Substitutions in a nanobody against an SCP2 domain

The starting design is a nanobody of 124 residues that finds no well-defined position on its target, an SCP2 domain-containing protein from Chloroflexota. All structures and binding effects described here are computed predictions, and none comes from experiment.

Target sequence: MDELNVQTLMTLLPQVFLPEQARGIAAVINFDLAGDGGGEWTVTIRNQSCTAVAGKSVSPDLSLAAKAHDILEIFSGRLDPTRALLFGKLRMTGDMRLAMRLAELFDTHDPRLRQWKK

Starting nanobody: QVQLQESGGGLVQTGGSLRLSCKASGRYDDILLMAWSRQAPGKQREFVASIFLSGGSTYYSGSVKGRFTVSRDNAKETVYLQMNDLKPEDSAVYYCAALAIEYDSGKPILKAYWGRGTQVTVSS

Backbone model:
Amino acid sequence: MDELNVQTLMTLLPQVFLPEQARGIAAVINFDLAGDGGGEWTVTIRNQSCTAVAGKSVSPDLSLAAKAHDILEIFSGRLDPTRALLFGKLRMTGDMRLAMRLAELFDTHDPRLRQWKK
Amino acid sequence: QVQLQESGGGLVQTGGSLRLSCKASGRYDDILLMAWSRQAPGKQREFVASIFLSGGSTYYSGSVKGRFTVSRDNAKETVYLQMNDLKPEDSAVYYCAALAIEYDSGKPILKAYWGRGTQVTVSS
């Protein structure tokens, strides 16, 4: 079993970020992750770069809420985002046009995200 | 606010085909994606397929991939599920779902809407 956890995911996000897909995008995104290993995080996309830091922005463009386990399943490709949204495992509020673009900004097929398995 | 009406269910023999339709009414421009789920007696509702209305990206469950095709016609505010090579285990009530932007106290959220379902029965 790989040791992908929320801390590792947030470290990887800038590395799997796809700068060419982010032209003209500026975004502050809060993650509110519940359960063991959860926490609050801010992911910032600006000038075709991406950062992830612990803590919550007071003025995000988009907020995502999920259990820590479920967000890891999404980014590892084991839970598709459509299923997560339909069945209440992922909730989103804020800029829904930005939300539609998020899946295209990160390479979720990167081996580092997919290495962890049961 | 958003109403979904499924049609096209019925009885079909193994190996046959059916095409389901789901007409959405109300705030269609607020719908981000539409989806199909199904529920057989005594089983949990399971995801079948989905389509993003703007870009047309599709997702399928493993049990239907290669046999079912989801599509949309935004001018008719309708999504379709083409079901080919049907098997008895595909027998279920098929539900249409939509995820739409809603405002809760001025804050945009996503809300799921579900149709009443249409029965598909595949005979041996």

Residues are numbered sequentially along each chain, without an antibody numbering scheme. Each trial is compared with the baseline, the best design up to that point.

The first trial, L110K in the binder's CDR3 loop, reduces predicted target engagement. A hydrophobic side chain becomes charged, but neither design docks reliably, so the loss cannot be traced to a contact. Leu110 stays.

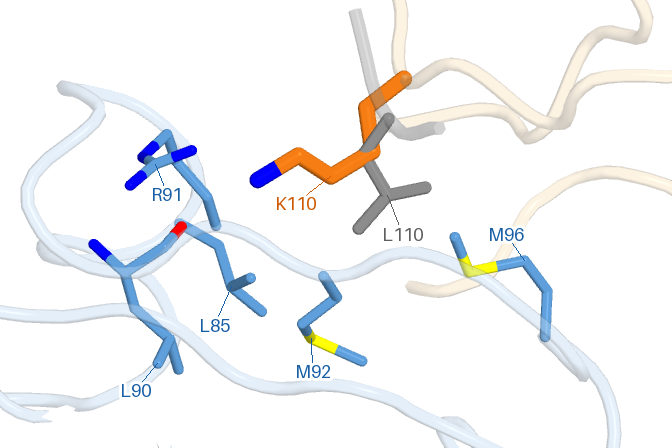
L110K, with the old side chain in gray, the new one in orange, and target Leu85, Leu90, Arg91, Met92 and Met96 in blue. These views use one predicted model apiece and draw its polar contacts as dashes; the description keeps to bonds found in a majority of the models.

L99V, also in CDR3, gives essentially no change in predicted binding. The shorter, branched side chain leaves the nanobody's placement unresolved, and the baseline stands.

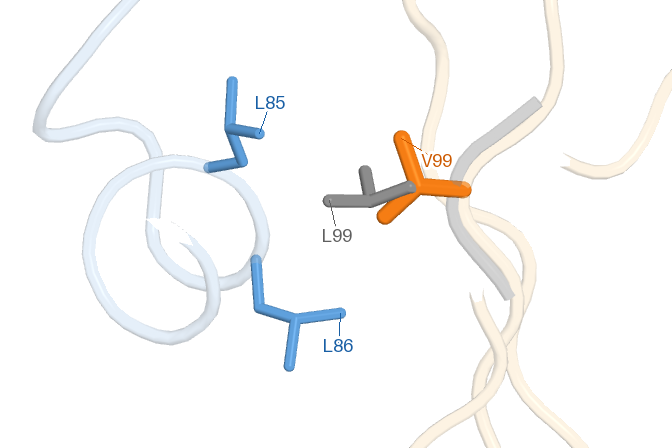
L99V with target Leu85 and Leu86.

Were the binder to take on L99W, the expected result would be weaker binding. The bulky indole may be harder to accommodate than leucine or valine, though there is no dependable pose to confirm this. Leucine is retained.

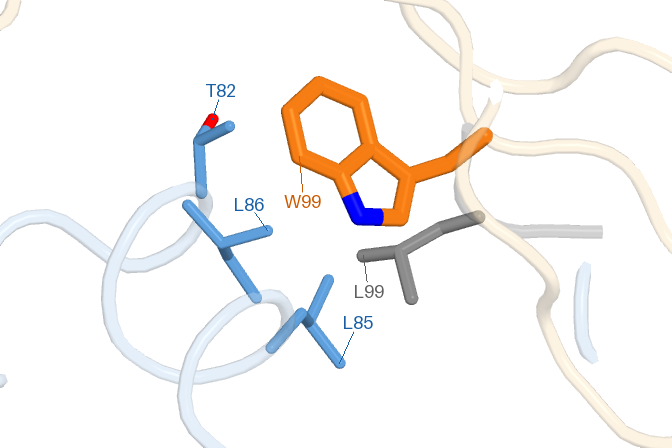
L99W with target Thr82, Leu85 and Leu86.

In the L32I variant, the binder's modelled hold on the target is stronger. The complex now has a credible arrangement, with Ile32 of CDR1 resting against Met100 on a target helix. Leucine and isoleucine are the same size, so the gain probably comes from the position of the branch. This becomes the baseline.

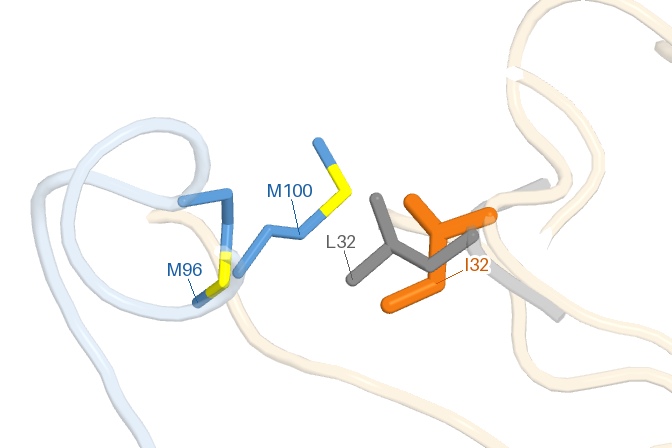
L32I with target Met96 and Met100.

The effect of A112I is to reduce predicted engagement. Ala112 in CDR3 only grazes target Leu86, and with isoleucine the placement becomes uncertain again. A light contact need not mean that there is room to fill, and alanine stays.

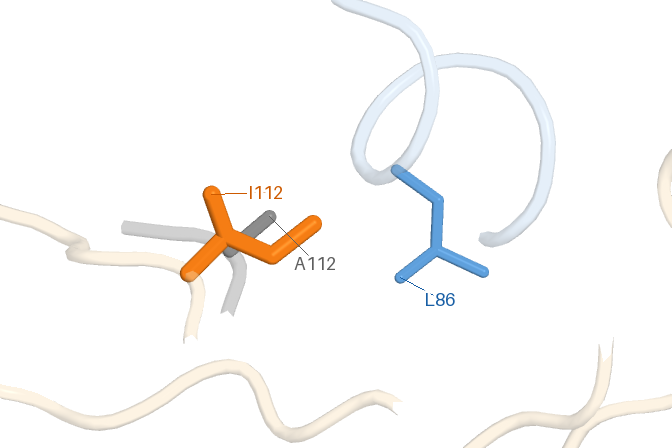
A112I with target Leu86.

A35L makes a far worse predicted binder. Ala35 of CDR1 already lies against target Leu86, and the variant has no reliable pose. Three extra carbons probably crowd either that contact or the nanobody's own neighbouring side chains. The substitution is dropped.

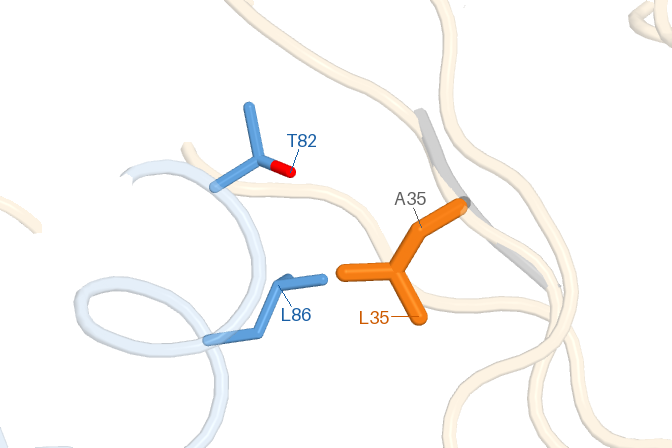
A35L laid onto the earlier design's pose, with target Thr82 and Leu86.

With L33I, binding would be expected to stay about the same. Leu33 of CDR1 sits against target Thr82, whereas isoleucine only brushes Thr82 and Leu85. Elsewhere, binder Phe47 gains contact with target Asp80 and Thr82, and binder Ser50 with Thr82, while binder Pro108 loses target Met96. These shifts may offset one another, and the baseline keeps Leu33.

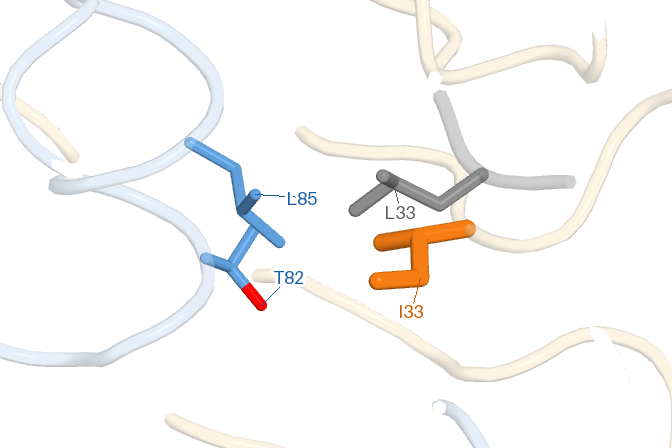
L33I with target Thr82 and Leu85.

In the L99I variant, the computed hold is weaker. Both side chains meet Leu85 and Leu86 on a target helix, so the contacts alone do not explain the difference. Leu99 remains.

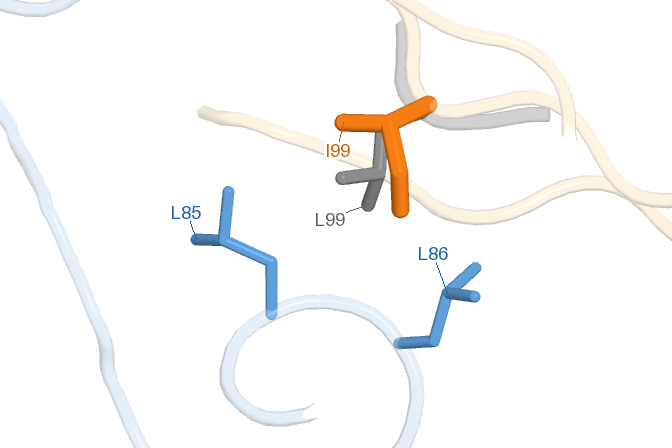
L99I with target Leu85 and Leu86.

I101L lowers predicted engagement relative to the baseline. Ile101 of CDR3 leans on target Met96, while the leucine variant cannot be placed with confidence. Hydrophobicity is nearly unchanged, which suggests that shape matters here. Isoleucine is kept.

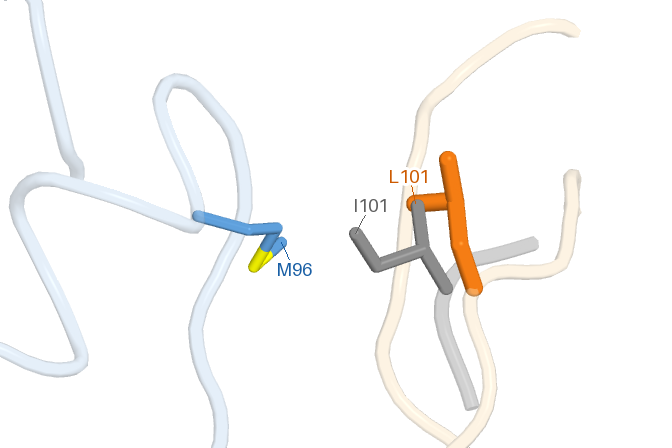
I101L with target Met96.

L110R yields a much poorer binder in the prediction and is discarded. In the baseline, Leu110 nestles against target Leu85 and Met96, and with arginine the defined pose disappears. The cost of burying a charge among these nonpolar side chains would account for both this result and the earlier one with lysine.

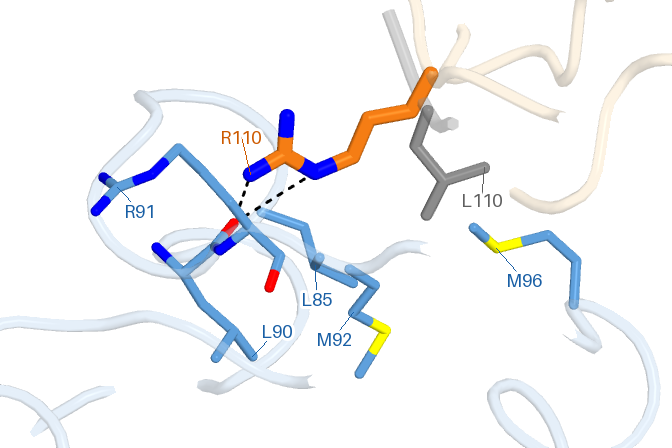
L110R with target Leu85, Leu90, Arg91, Met92 and Met96.

Were the binder to adopt L99Y, the result would be a large predicted loss of binding. Leucine's contact with target Leu85 and Leu86 gives way to an unresolved complex. As with tryptophan, the rigid ring is plausibly too large for the site, and the baseline is unchanged.

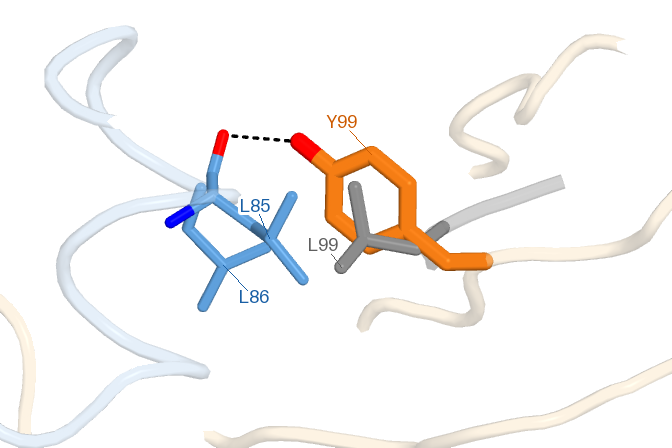
L99Y with target Leu85 and Leu86.

In the K107E/I109V variant, the modelled hold is stronger. Binder Lys107 hardly reaches target Thr93, whereas Glu107 forms a hydrogen bond to the backbone of target Gly94, in the loop following a strand. Binder Val109 keeps isoleucine's contact with target Thr93 and adds Arg91, although the backbone of binder Pro108 loses its hydrogen bond to Thr93. A carboxylate can accept a hydrogen bond from a backbone amide, and valine suits extended chains, but the two contributions cannot be separated. Both substitutions are carried forward.

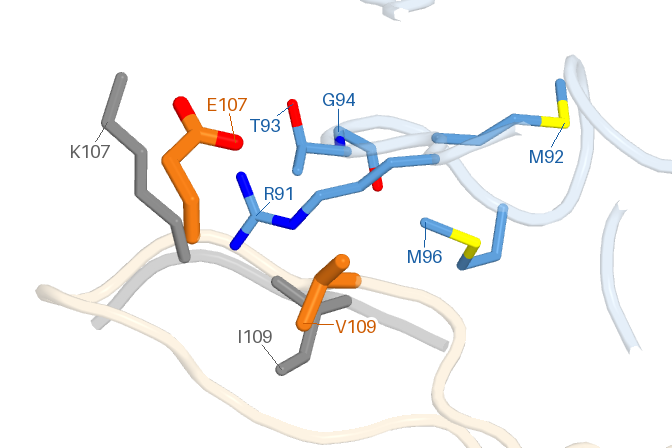
K107E/I109V with target Arg91, Met92, Thr93, Gly94 and Met96.

G55S leaves predicted engagement comparable to the baseline. Neither glycine nor serine at this CDR2 position makes lasting contact with the target, which is consistent with the neutral result. Gly55 stays.

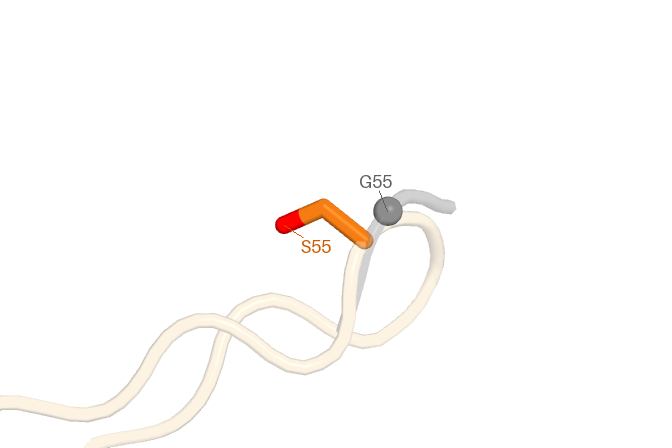
G55S, with no target residue near enough to be drawn.

L99F produces a far worse predicted binder and is set aside. Leu99 fits against target Leu85 and Leu86, but phenylalanine leaves no trustworthy pose. Since it lacks tyrosine's hydroxyl, aromatic bulk is the likelier shared problem. The loss with isoleucine suggests that branching also matters, although the smaller valine was neutral in the starting design.

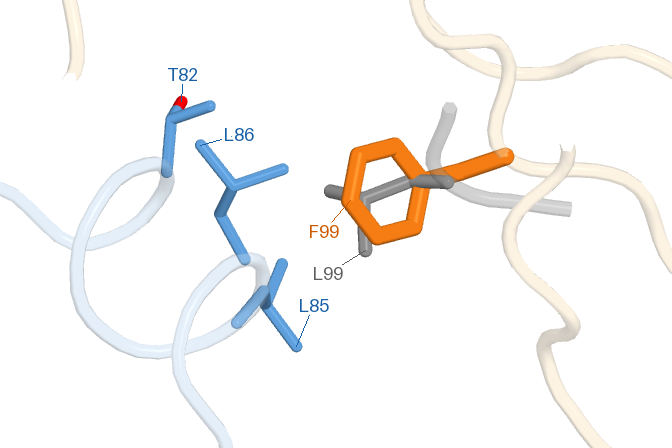
L99F with target Thr82, Leu85 and Leu86.

Taking on D30S would bring an improvement in computed binding. Neither residue at this CDR1 position touches the target consistently, so the contacts offer no explanation. Removing the charge may act indirectly, perhaps through the conformation of the loop. Ser30 joins the baseline.

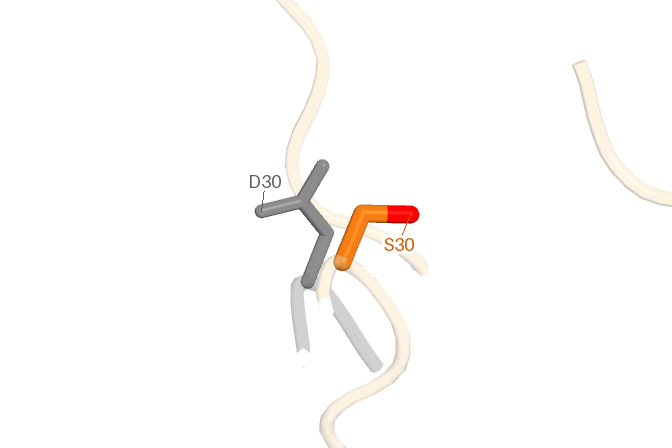
D30S, with no target residue near enough to be drawn.

In the P108N variant, the binder's predicted hold is stronger, and the substitution is kept. Both residues make a backbone-to-backbone hydrogen bond with target Gly94 and lie against target Met96, while proline's additional packing on Gly94 is lost. No new contact accounts for the gain, but release from the proline ring may let CDR3 settle with less strain.

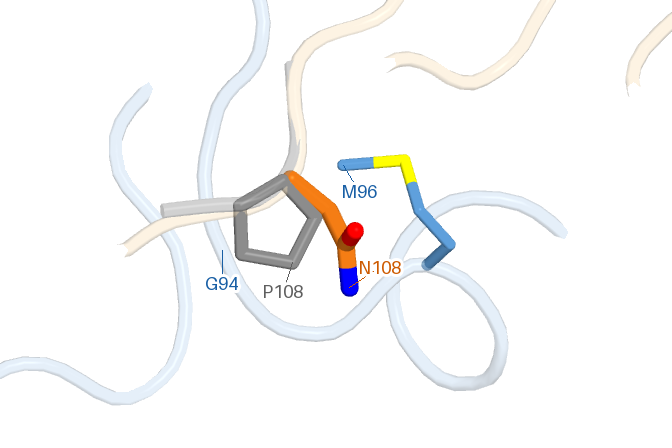
P108N with target Gly94 and Met96.

The best design overall carries D30S/L32I/K107E/P108N/I109V. It is predicted to bind far better than the starting nanobody, and its interface is modelled with confidence.

Final nanobody: QVQLQESGGGLVQTGGSLRLSCKASGRYDSIILMAWSRQAPGKQREFVASIFLSGGSTYYSGSVKGRFTVSRDNAKETVYLQMNDLKPEDSAVYYCAALAIEYDSGENVLKAYWGRGTQVTVSS

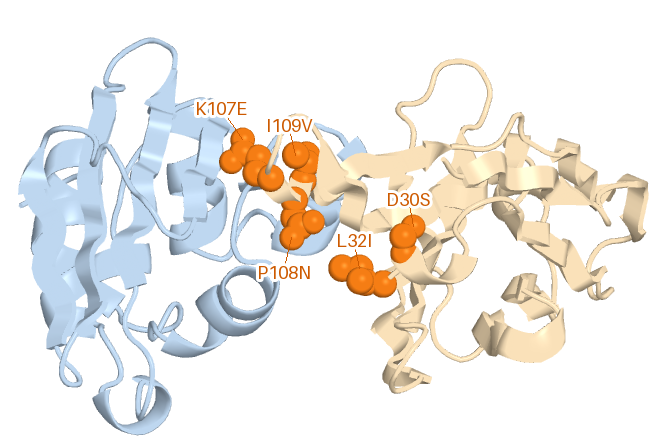
The final complex, with the target in pale blue, the binder in pale orange, and the side chains that differ from the start as orange spheres.

The predictions favor a binder that covers the target's nonpolar helical surface with closely fitted aliphatic side chains. Binder Leu110 is central, touching target Leu85, Met92, Met96 and Met100. Around it, binder Ile32 meets target Met100, Ile101 meets Met96, Leu99 meets Leu85, and Leu33 meets Thr82 and Leu86. The nanobody framework extends the patch: its Phe47 lies against target Arg83, its Arg45 against Phe87, and its Trp114 against Leu86 and Phe87, with a hydrogen bond to the Leu86 backbone.

Along the target's strand and the adjoining loop, the models favor backbone pairing, from binder Leu110 to target Met92 and from binder Asn108 to target Gly94. Binder Glu107 and Val109, favored as a pair, both end up against target Thr93. Away from direct contact, serine is preferred to aspartate at binder position 30.

The substitutions to avoid in the binder, on these predictions, are a positive charge at 110, an aromatic ring at 99, and large aliphatic side chains in place of Ala35 or Ala112. Even isomers differ: isoleucine is favored at 32 and 101 and leucine at 99, while position 33 accepts either.